Design review of a nanobody against the Listeria ascorbate-specific PTS system EIIA component

Target, the ascorbate-specific PTS system EIIA component from Listeria: MTSKKIIRIHSYLQKEDMQVLQEHFQMKLVTNRKQAIDKFSEIMNIISENTQITNLSKLELDLLDVLTKQPKKEHIELPEIEFKEQLIVTKKHVNTWQQAIRLGTEVLFQTGCIEKRYTEKIIQNLKAFGPYMVIAPGIVLAHASPKDGVLKDSMAVTVLEEGISFFDRYGEPVRLIFTLAFESKEARRLVEQLMKVVLNEEQVSRILSAKSHKDIYNYTKSAIYE

Starting nanobody, numbered sequentially along the chain: QVQLQESGGGLVQAGGSLRLSCTTSGRISSIYMMSWFRQAPGEEREFVGAIYWYKGYTYYADSVKGRFTISRDNAKNTFYLQMNSLKTEDTAVYYCAAWTINNLGDFEGGFAYWGQGTQVTVSS

Predicted complex (target, then binder):
């Protein structure tokens, strides 16, 4: 999936026109260069109807240049972590939020990614600091410090068919849990990508409605890495 | 670097009200949650409530739900804890703390920034 970006057209428009474009429109993510080129006239019409363009020819040339260039994928490289299909967990129901946490940490433990004490520290932190790991309605980022038993950078994903309350947060039961075990500082960039996924209701819905562990894995990997 | 500075603590009679402030300094674009904690003498620190950057959702411990309200004023870089219907059991040192995505796993629970605390005393 091509990342969503606001195209910088500062050199093509007056400063006031740039602010209008940023305030009233967001450029859609371009997923195919041919489709973007085919829609070039529509894009130019939208811009010209909503702004005053001081140099239309320059705007056309520079926009075509941006649309026909391949984006660089590696401006900020995401680290490789242990994340694979067997780190996906699905369950119909659990009785407690502690059980929900253990689903993800158990698979990380069984694959040599964490020590058992990591699980207990996650639970202790939730009790001590409140529901801070519930970062959006129905979604948990389960984590503790790498000093608490992380053996390698890894992630598990748990999807519950029937949600479970974490401290009645948002009034929405938790159905999606990302269990994070990160040693490296570079893993912070993955968390930033995860936050973009978590805040995207369409991507969350796609993960929650997936019919297999393979689909959950592929949707999640694509949403973070692509 | 972020600094948190609390103010507004003091002595108040039971049934009264008090508003605490937590002012942030520096650039804090990565803060996703601000929390209030309290600690009474001889007791462990207790979670009081939080306000999330995501849509401004709030959450409160059961012991204060309905009586305390957390809010923010982005123009002043300030978070508030409005405490109403105070009880003697609310007597404690109150702390604000910031959770940041950039410090995930670096500190206990990811709360990288803490205020110095402000005393609230509720007399009968």
């Amino acid at each position: 999936m091509t990342s969503k970006k606001i195209i910088r057209i500062h050199s093509y428009l007056q400063k006031e026109d740039m602010q209008v474009l940023q305030e009233h429109f967001q450029m859609k993510l371009v997923t195919n260069r041919k489709q973007a080129i085919d829609k070039f006239s529509e894009i130019m019409n939208i811009i010209s109807e909503n702004t005053q363009i001081t140099n239309l020819s320059k705007l056309e040339l520079d926009l075509l240049d941006v649309l026909t260039k391949q984006p660089k994928k590696e401006h900020i490289e995401l680290p490789e972590i242990e994340f694979k299909e067997q780190l996906i967990v699905t369950k119909k129901h659990v009785n407690t939020w502690q059980q929900a946490i253990r689903l993800g940490t158990e698979v990380l433990f069984q694959t040599g990614c964490i020590e058992k004490r990591y699980t207990e520290k996650i639970i202790q932190n939730l009790k001590a600091f409140g529901p801070y790991m519930v970062i959006a309605p129905g979604i948990v980022l389960a984590h503790a410090s790498p000093k608490d038993g992380v053996l390698k950078d890894s992630m598990a994903v748990t999807v519950l068919e029937e949600g479970i309350s974490f401290f009645d947060r948002y009034g929405e039961p938790v159905r999606l849990i990302f269990t994070l075990a990160f040693e490296s500082k570079e893993a912070r960039r993955l968390v930033e990508q995860l936050m973009k996924v978590v805040l995207n209701e369409e991507q969350v819905s796609r993960i929650l409605s997936a019919k297999s562990h393979k689909d959950i894995y592929n949707y999640t990997k694509s949403a973070i890495y692509e | 670097q972020v600094q948190l500075q609390e103010s507004g603590g003091g002595l108040v009679q039971a049934g009264g009200s008090l508003r605490l402030s937590c002012t942030t300094s520096g650039r804090i674009s990565s803060i996703y949650m601000m929390s209030w904690f309290r600690q009474a003498p001889g007791e462990e620190r207790e979670f009081v409530g939080a306000i999330y950057w995501y849509k401004g959702y709030t959450y409160y411990a059961d012991s204060v739900k309905g009586r305390f309200t957390i809010s923010r004023d982005n123009a002043k870089n300030t978070f508030y804890l409005q405490m109403n219907s105070l009880k003697t059991e609310d007597t404690a040192v109150y702390y604000c703390a910031a959770w940041t995505i950039n410090n995930l796993g670096d500190f206990e629970g990811g709360f990288a920034y803490w205020g110095q605390g402000t005393q609230v005393t509720v007399s009968s």

All structures were computed rather than measured, so every effect on binding is a prediction.

1. Y54→R, in the binder's CDR2, left predicted binding essentially unchanged. The tyrosine had rested against target L199, whereas the arginine only grazed it. The binder shifted, and its framework residue F47 lost contact with target G130. The ring's contact with L199 therefore seemed dispensable, and the starting design remained the current lead.

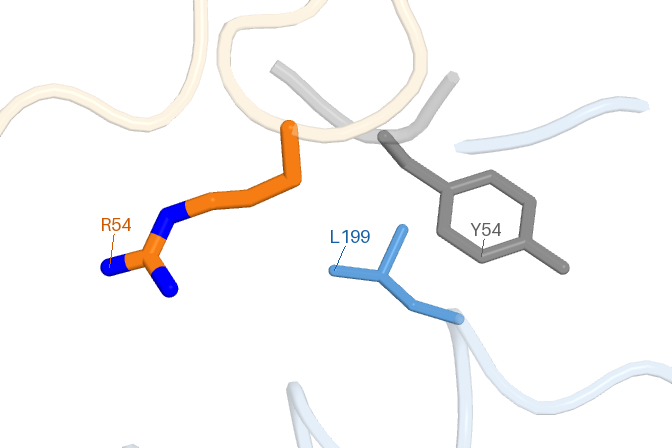
Y54→R near target L199, with the old side chain in gray, the new one in orange and the target residue in blue. Dashes in these pictures mark polar contacts in a single prediction; some don't hold up in repeat predictions, and the text doesn't count them.

2. G105→L, in CDR3, was predicted to be harmless but brought no gain. The glycine's backbone hydrogen bond to target S145 gave way to leucine packing against target F182, R188 and V191. As the pose moved, binder D106 lost its salt bridge to target R188, and binder Y32 left target M195 to hydrogen-bond with the backbone of target Y132. The gains and losses may have cancelled, and the change was not kept.

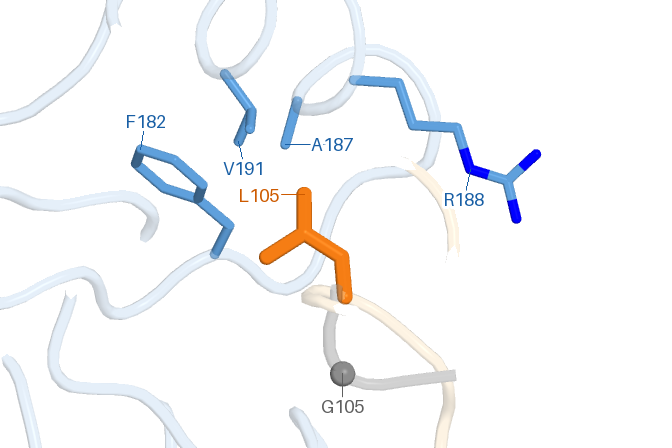
G105→L with target F182, A187, R188 and V191.

3. With G109→D, also in CDR3, predicted binding stayed about the same. The glycine had made only glancing contacts, while the aspartate formed a salt bridge with target K121 and hydrogen bonds to target N125 and the S145 backbone. However, it also sat near the negative charge of target D148, and the shifted binder lost the bridge from its D106 to target R188. These costs plausibly offset the new polar bonds, and the current lead stood.

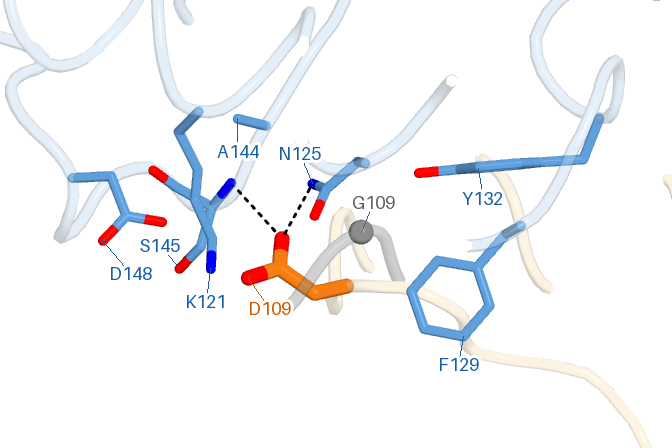
G109→D among target residues including K121, N125, S145 and D148.

4. K55→H, in CDR2, was expected neither to help nor to hurt. The lysine had only just reached target E201, so there was no salt bridge to lose. The histidine settled against target L199 in a shifted pose, but contact with that leucine again appeared to count for little. The candidate was set aside.

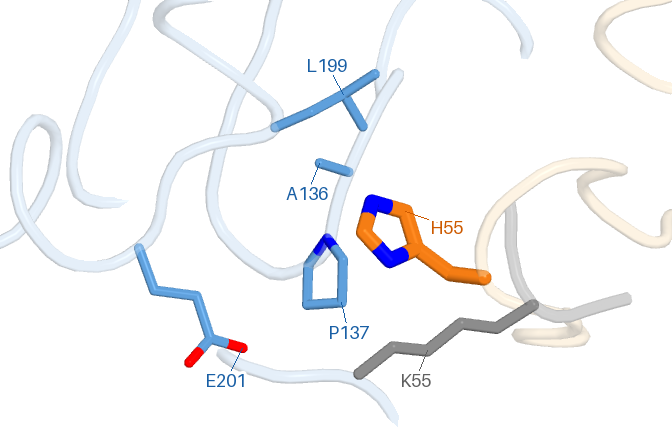
K55→H with target A136, P137, L199 and E201.

5. The CDR3 change L104→T was predicted to be harmful. Leucine had packed against target H143 and V191, while the shorter, more polar threonine merely brushed target R188. The pose moved, separating binder W99 from target Y132 and binder F111 from target F129, although binder I101 gained a contact with target E192. The leucine's hydrophobic bulk probably helped seat the loop, and it was retained.

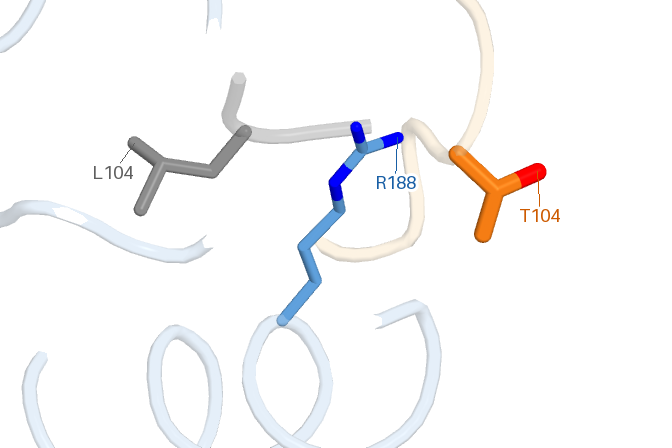
L104→T beside target R188.

6. Predicted binding was reduced by G109→Y in CDR3. The tyrosine lay against target F129, which the glycine had hardly touched, and the accompanying shift took binder F47 away from target G130. A rigid ring may have been awkward to fit beside F129, already surrounded by the binder's aromatic residues, but the contacts did not clearly explain the loss. The current lead kept its glycine.

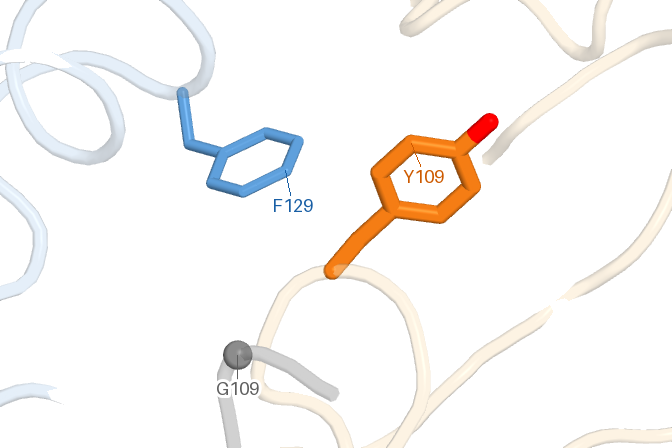
G109→Y beside target F129.

7. Y57→W, in CDR2, was predicted to be harmless. The tyrosine had contacted target P137, and after a shift in pose the tryptophan lay on target V134 instead. Exchanging one nonpolar contact for another along the same target loop apparently offered no advantage, and the change was dropped.

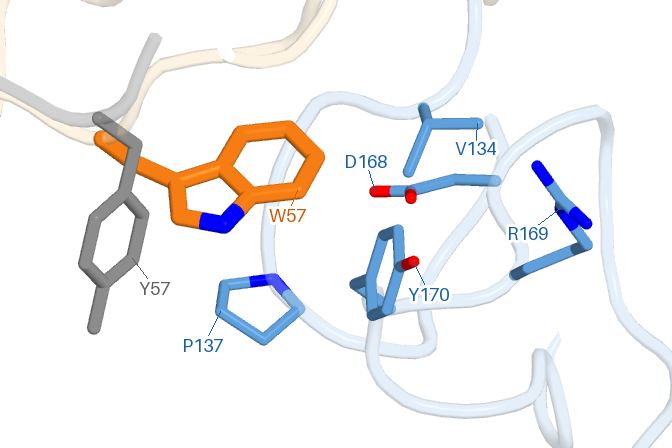
Y57→W with target V134, P137, D168, R169 and Y170.

8. E108→Q, in CDR3, made no appreciable difference to predicted binding. Removing the charge broke the salt bridge with target K121, but the similarly shaped glutamine still packed against target F129. In the adjusted pose, binder G105 and target S145 formed a hydrogen bond between their backbones. Either the salt bridge contributed little or the rearrangement compensated for it. The current lead stayed as it was.

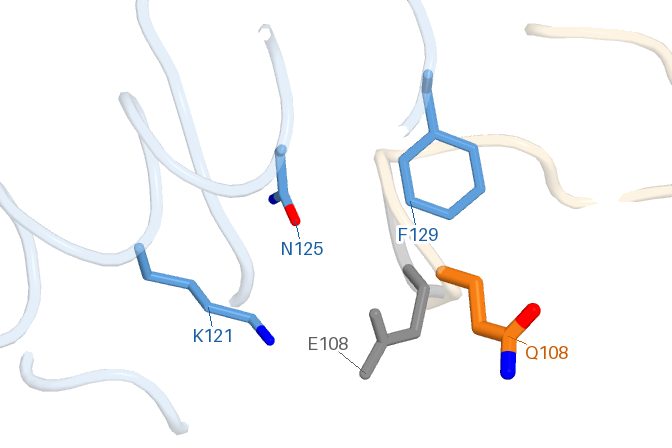
E108→Q with target K121, N125 and F129.

9. Y52→H, in CDR2, was predicted to be helpful. The tyrosine had hydrogen-bonded to the target backbone at P131 and V134. Histidine bonded to it at V134 and I135, and packed against target I135 and Y170. The binder resettled, with its Y32 bonding to the backbone of target Y132 and its M33 reaching target P131, while some contacts with target H143, V191 and M195 were lost. The smaller polar ring may have fitted this loop's exposed backbone more closely. This candidate became the current lead.

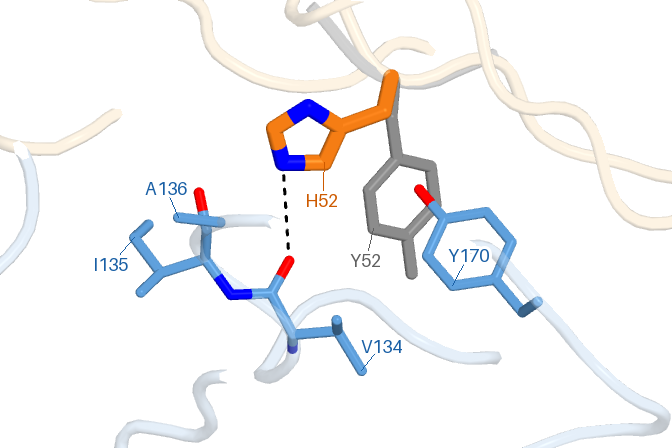
Y52→H with target V134, I135, A136 and Y170.

10. Y54→R, now made in the CDR2 that carried H52, improved predicted binding. In this background the tyrosine had rested on target P137. The arginine made only slight contact with target L199, while neighboring binder K55 took up the packing on P137 and the pose held. No new salt bridge appeared, and the contacts left the gain largely unexplained. The same change had been neutral in candidate 1, so its value seemed to depend on H52. The current lead now carried Y52→H + Y54→R.

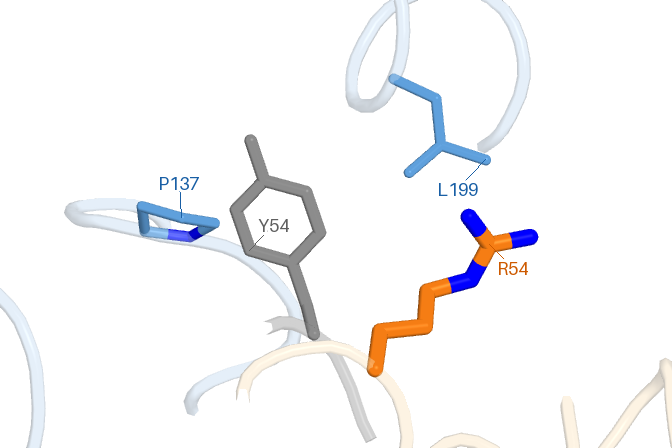
Y54→R with target P137 and L199.

11. After G109→I in CDR3, predicted binding was effectively unchanged. Where glycine had skimmed target F129 and Y132, isoleucine reached a largely hydrophobic patch of target L141, H143, L180 and V191, and its backbone hydrogen-bonded to H143. The pose shifted at a price: binder H52 lost its bond to the target I135 backbone, binder K55 left target P137, and binder L104 left target V191. The new packing seemed only to replace what it displaced, and the change was not carried forward.

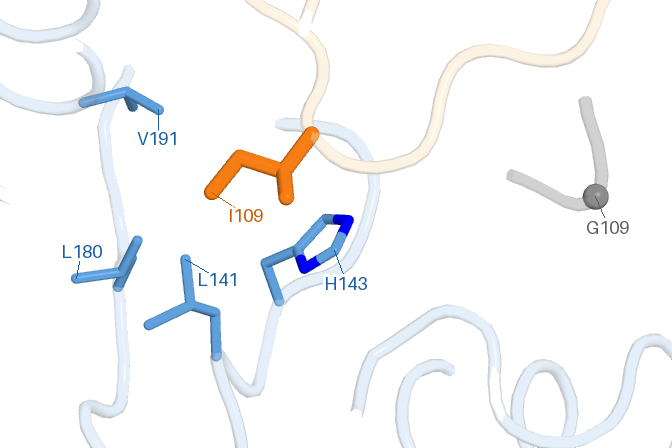
G109→I with target L141, H143, L180 and V191.

12. I51→F, in CDR2, was expected to be neutral. Both side chains made only marginal contact with target Y170, and the rest of the interface was undisturbed. The position probably lay too far outside the contact surface for a larger ring to matter, and the isoleucine stayed.

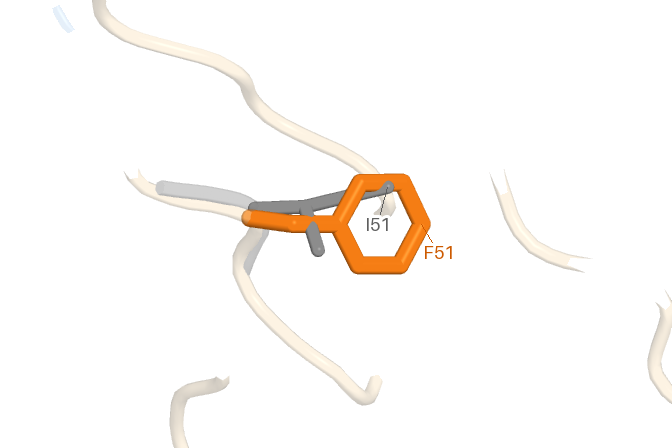
I51→F, with no target residue close enough to be drawn.

13. H52→V, in CDR2, was expected to hurt binding severely. Histidine had hydrogen-bonded to the backbone of target I135, whereas valine, short and nonpolar, scarcely reached target V134 and I135. The binder moved, and both its M33 and its Y57 came off target Y170, despite new contacts elsewhere with target V134 and L199. Candidate 11 had lost the same hydrogen bond without a net penalty, so the wider disruption around Y170 was likely part of the cause. Histidine was retained.

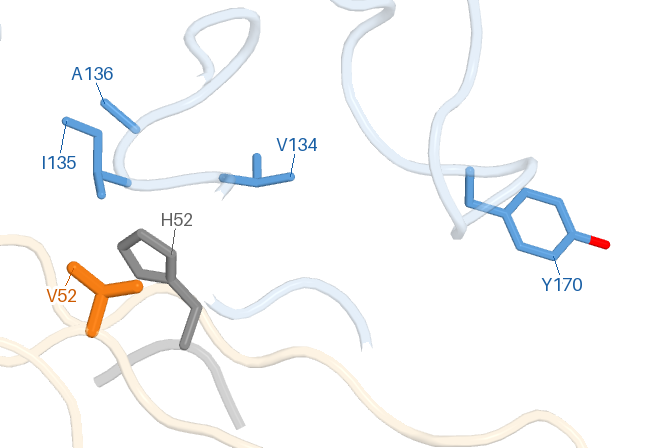
H52→V with target V134, I135, A136 and Y170.

14. Predicted binding was improved by G105→I in CDR3. By this stage the glycine lay only loosely against target A144, S145, P146 and R188. Isoleucine packed onto V191 and E192 in a target helix, which apparently outweighed the loss of the bond between binder H52 and the target I135 backbone. Leucine at this position had been neutral, perhaps because it cost a salt bridge as well as a hydrogen bond, but the differing backgrounds prevented a direct comparison. The change was kept.

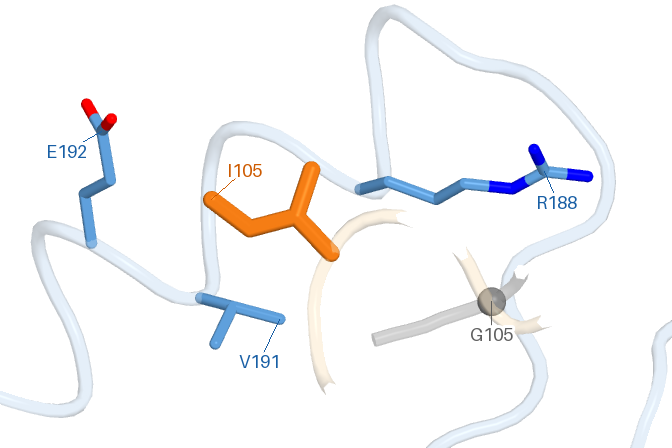
G105→I with target R188, V191 and E192.

The best design was candidate 14, carrying Y52→H + Y54→R + G105→I. Its predicted binding was greatly improved over the start, and its interface was modeled with confidence.

Final nanobody: QVQLQESGGGLVQAGGSLRLSCTTSGRISSIYMMSWFRQAPGEEREFVGAIHWRKGYTYYADSVKGRFTISRDNAKNTFYLQMNSLKTEDTAVYYCAAWTINNLIDFEGGFAYWGQGTQVTVSS

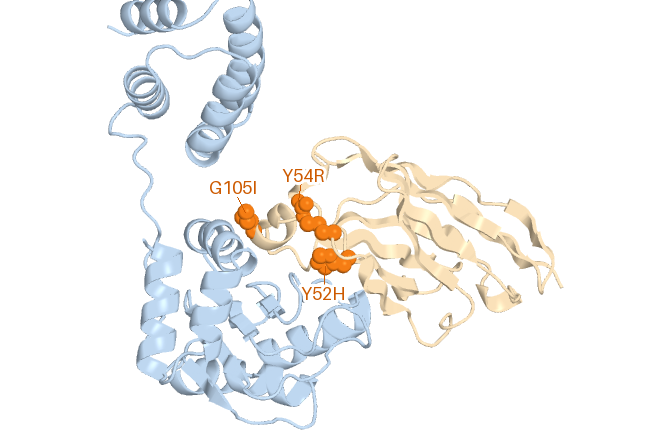
The final complex, with the target in pale blue, the binder in pale orange and the side chains of Y52→H + Y54→R + G105→I as orange spheres.

Overall, the predictions favored a binder that covered the target's F129 to P137 stretch and nearby Y170 with aromatic and nonpolar side chains. Binder F37, F47 and W99 met target F129, binder Y32 bonded to the backbone of target Y132, and binder M33, H52, Y57 and Y59 gathered around target Y170. Most of these positions were never varied, so their importance was inferred from contacts. Position 52 did best with histidine's compact polar ring, and arginine at 54 was favored only once that histidine was present. In CDR3, the predictions favored aliphatic bulk against the target helix, with binder L104 and I105 on target V191 and binder I101 on target M195, while binder F107 covered target H143, P146 and R188.

The changes to avoid, according to the predictions, were valine at binder position 52, threonine at 104 and tyrosine at 109. Adding or removing a salt bridge to target K121 made little predicted difference, and new contacts often brought no net benefit when they pulled other binder residues off the target.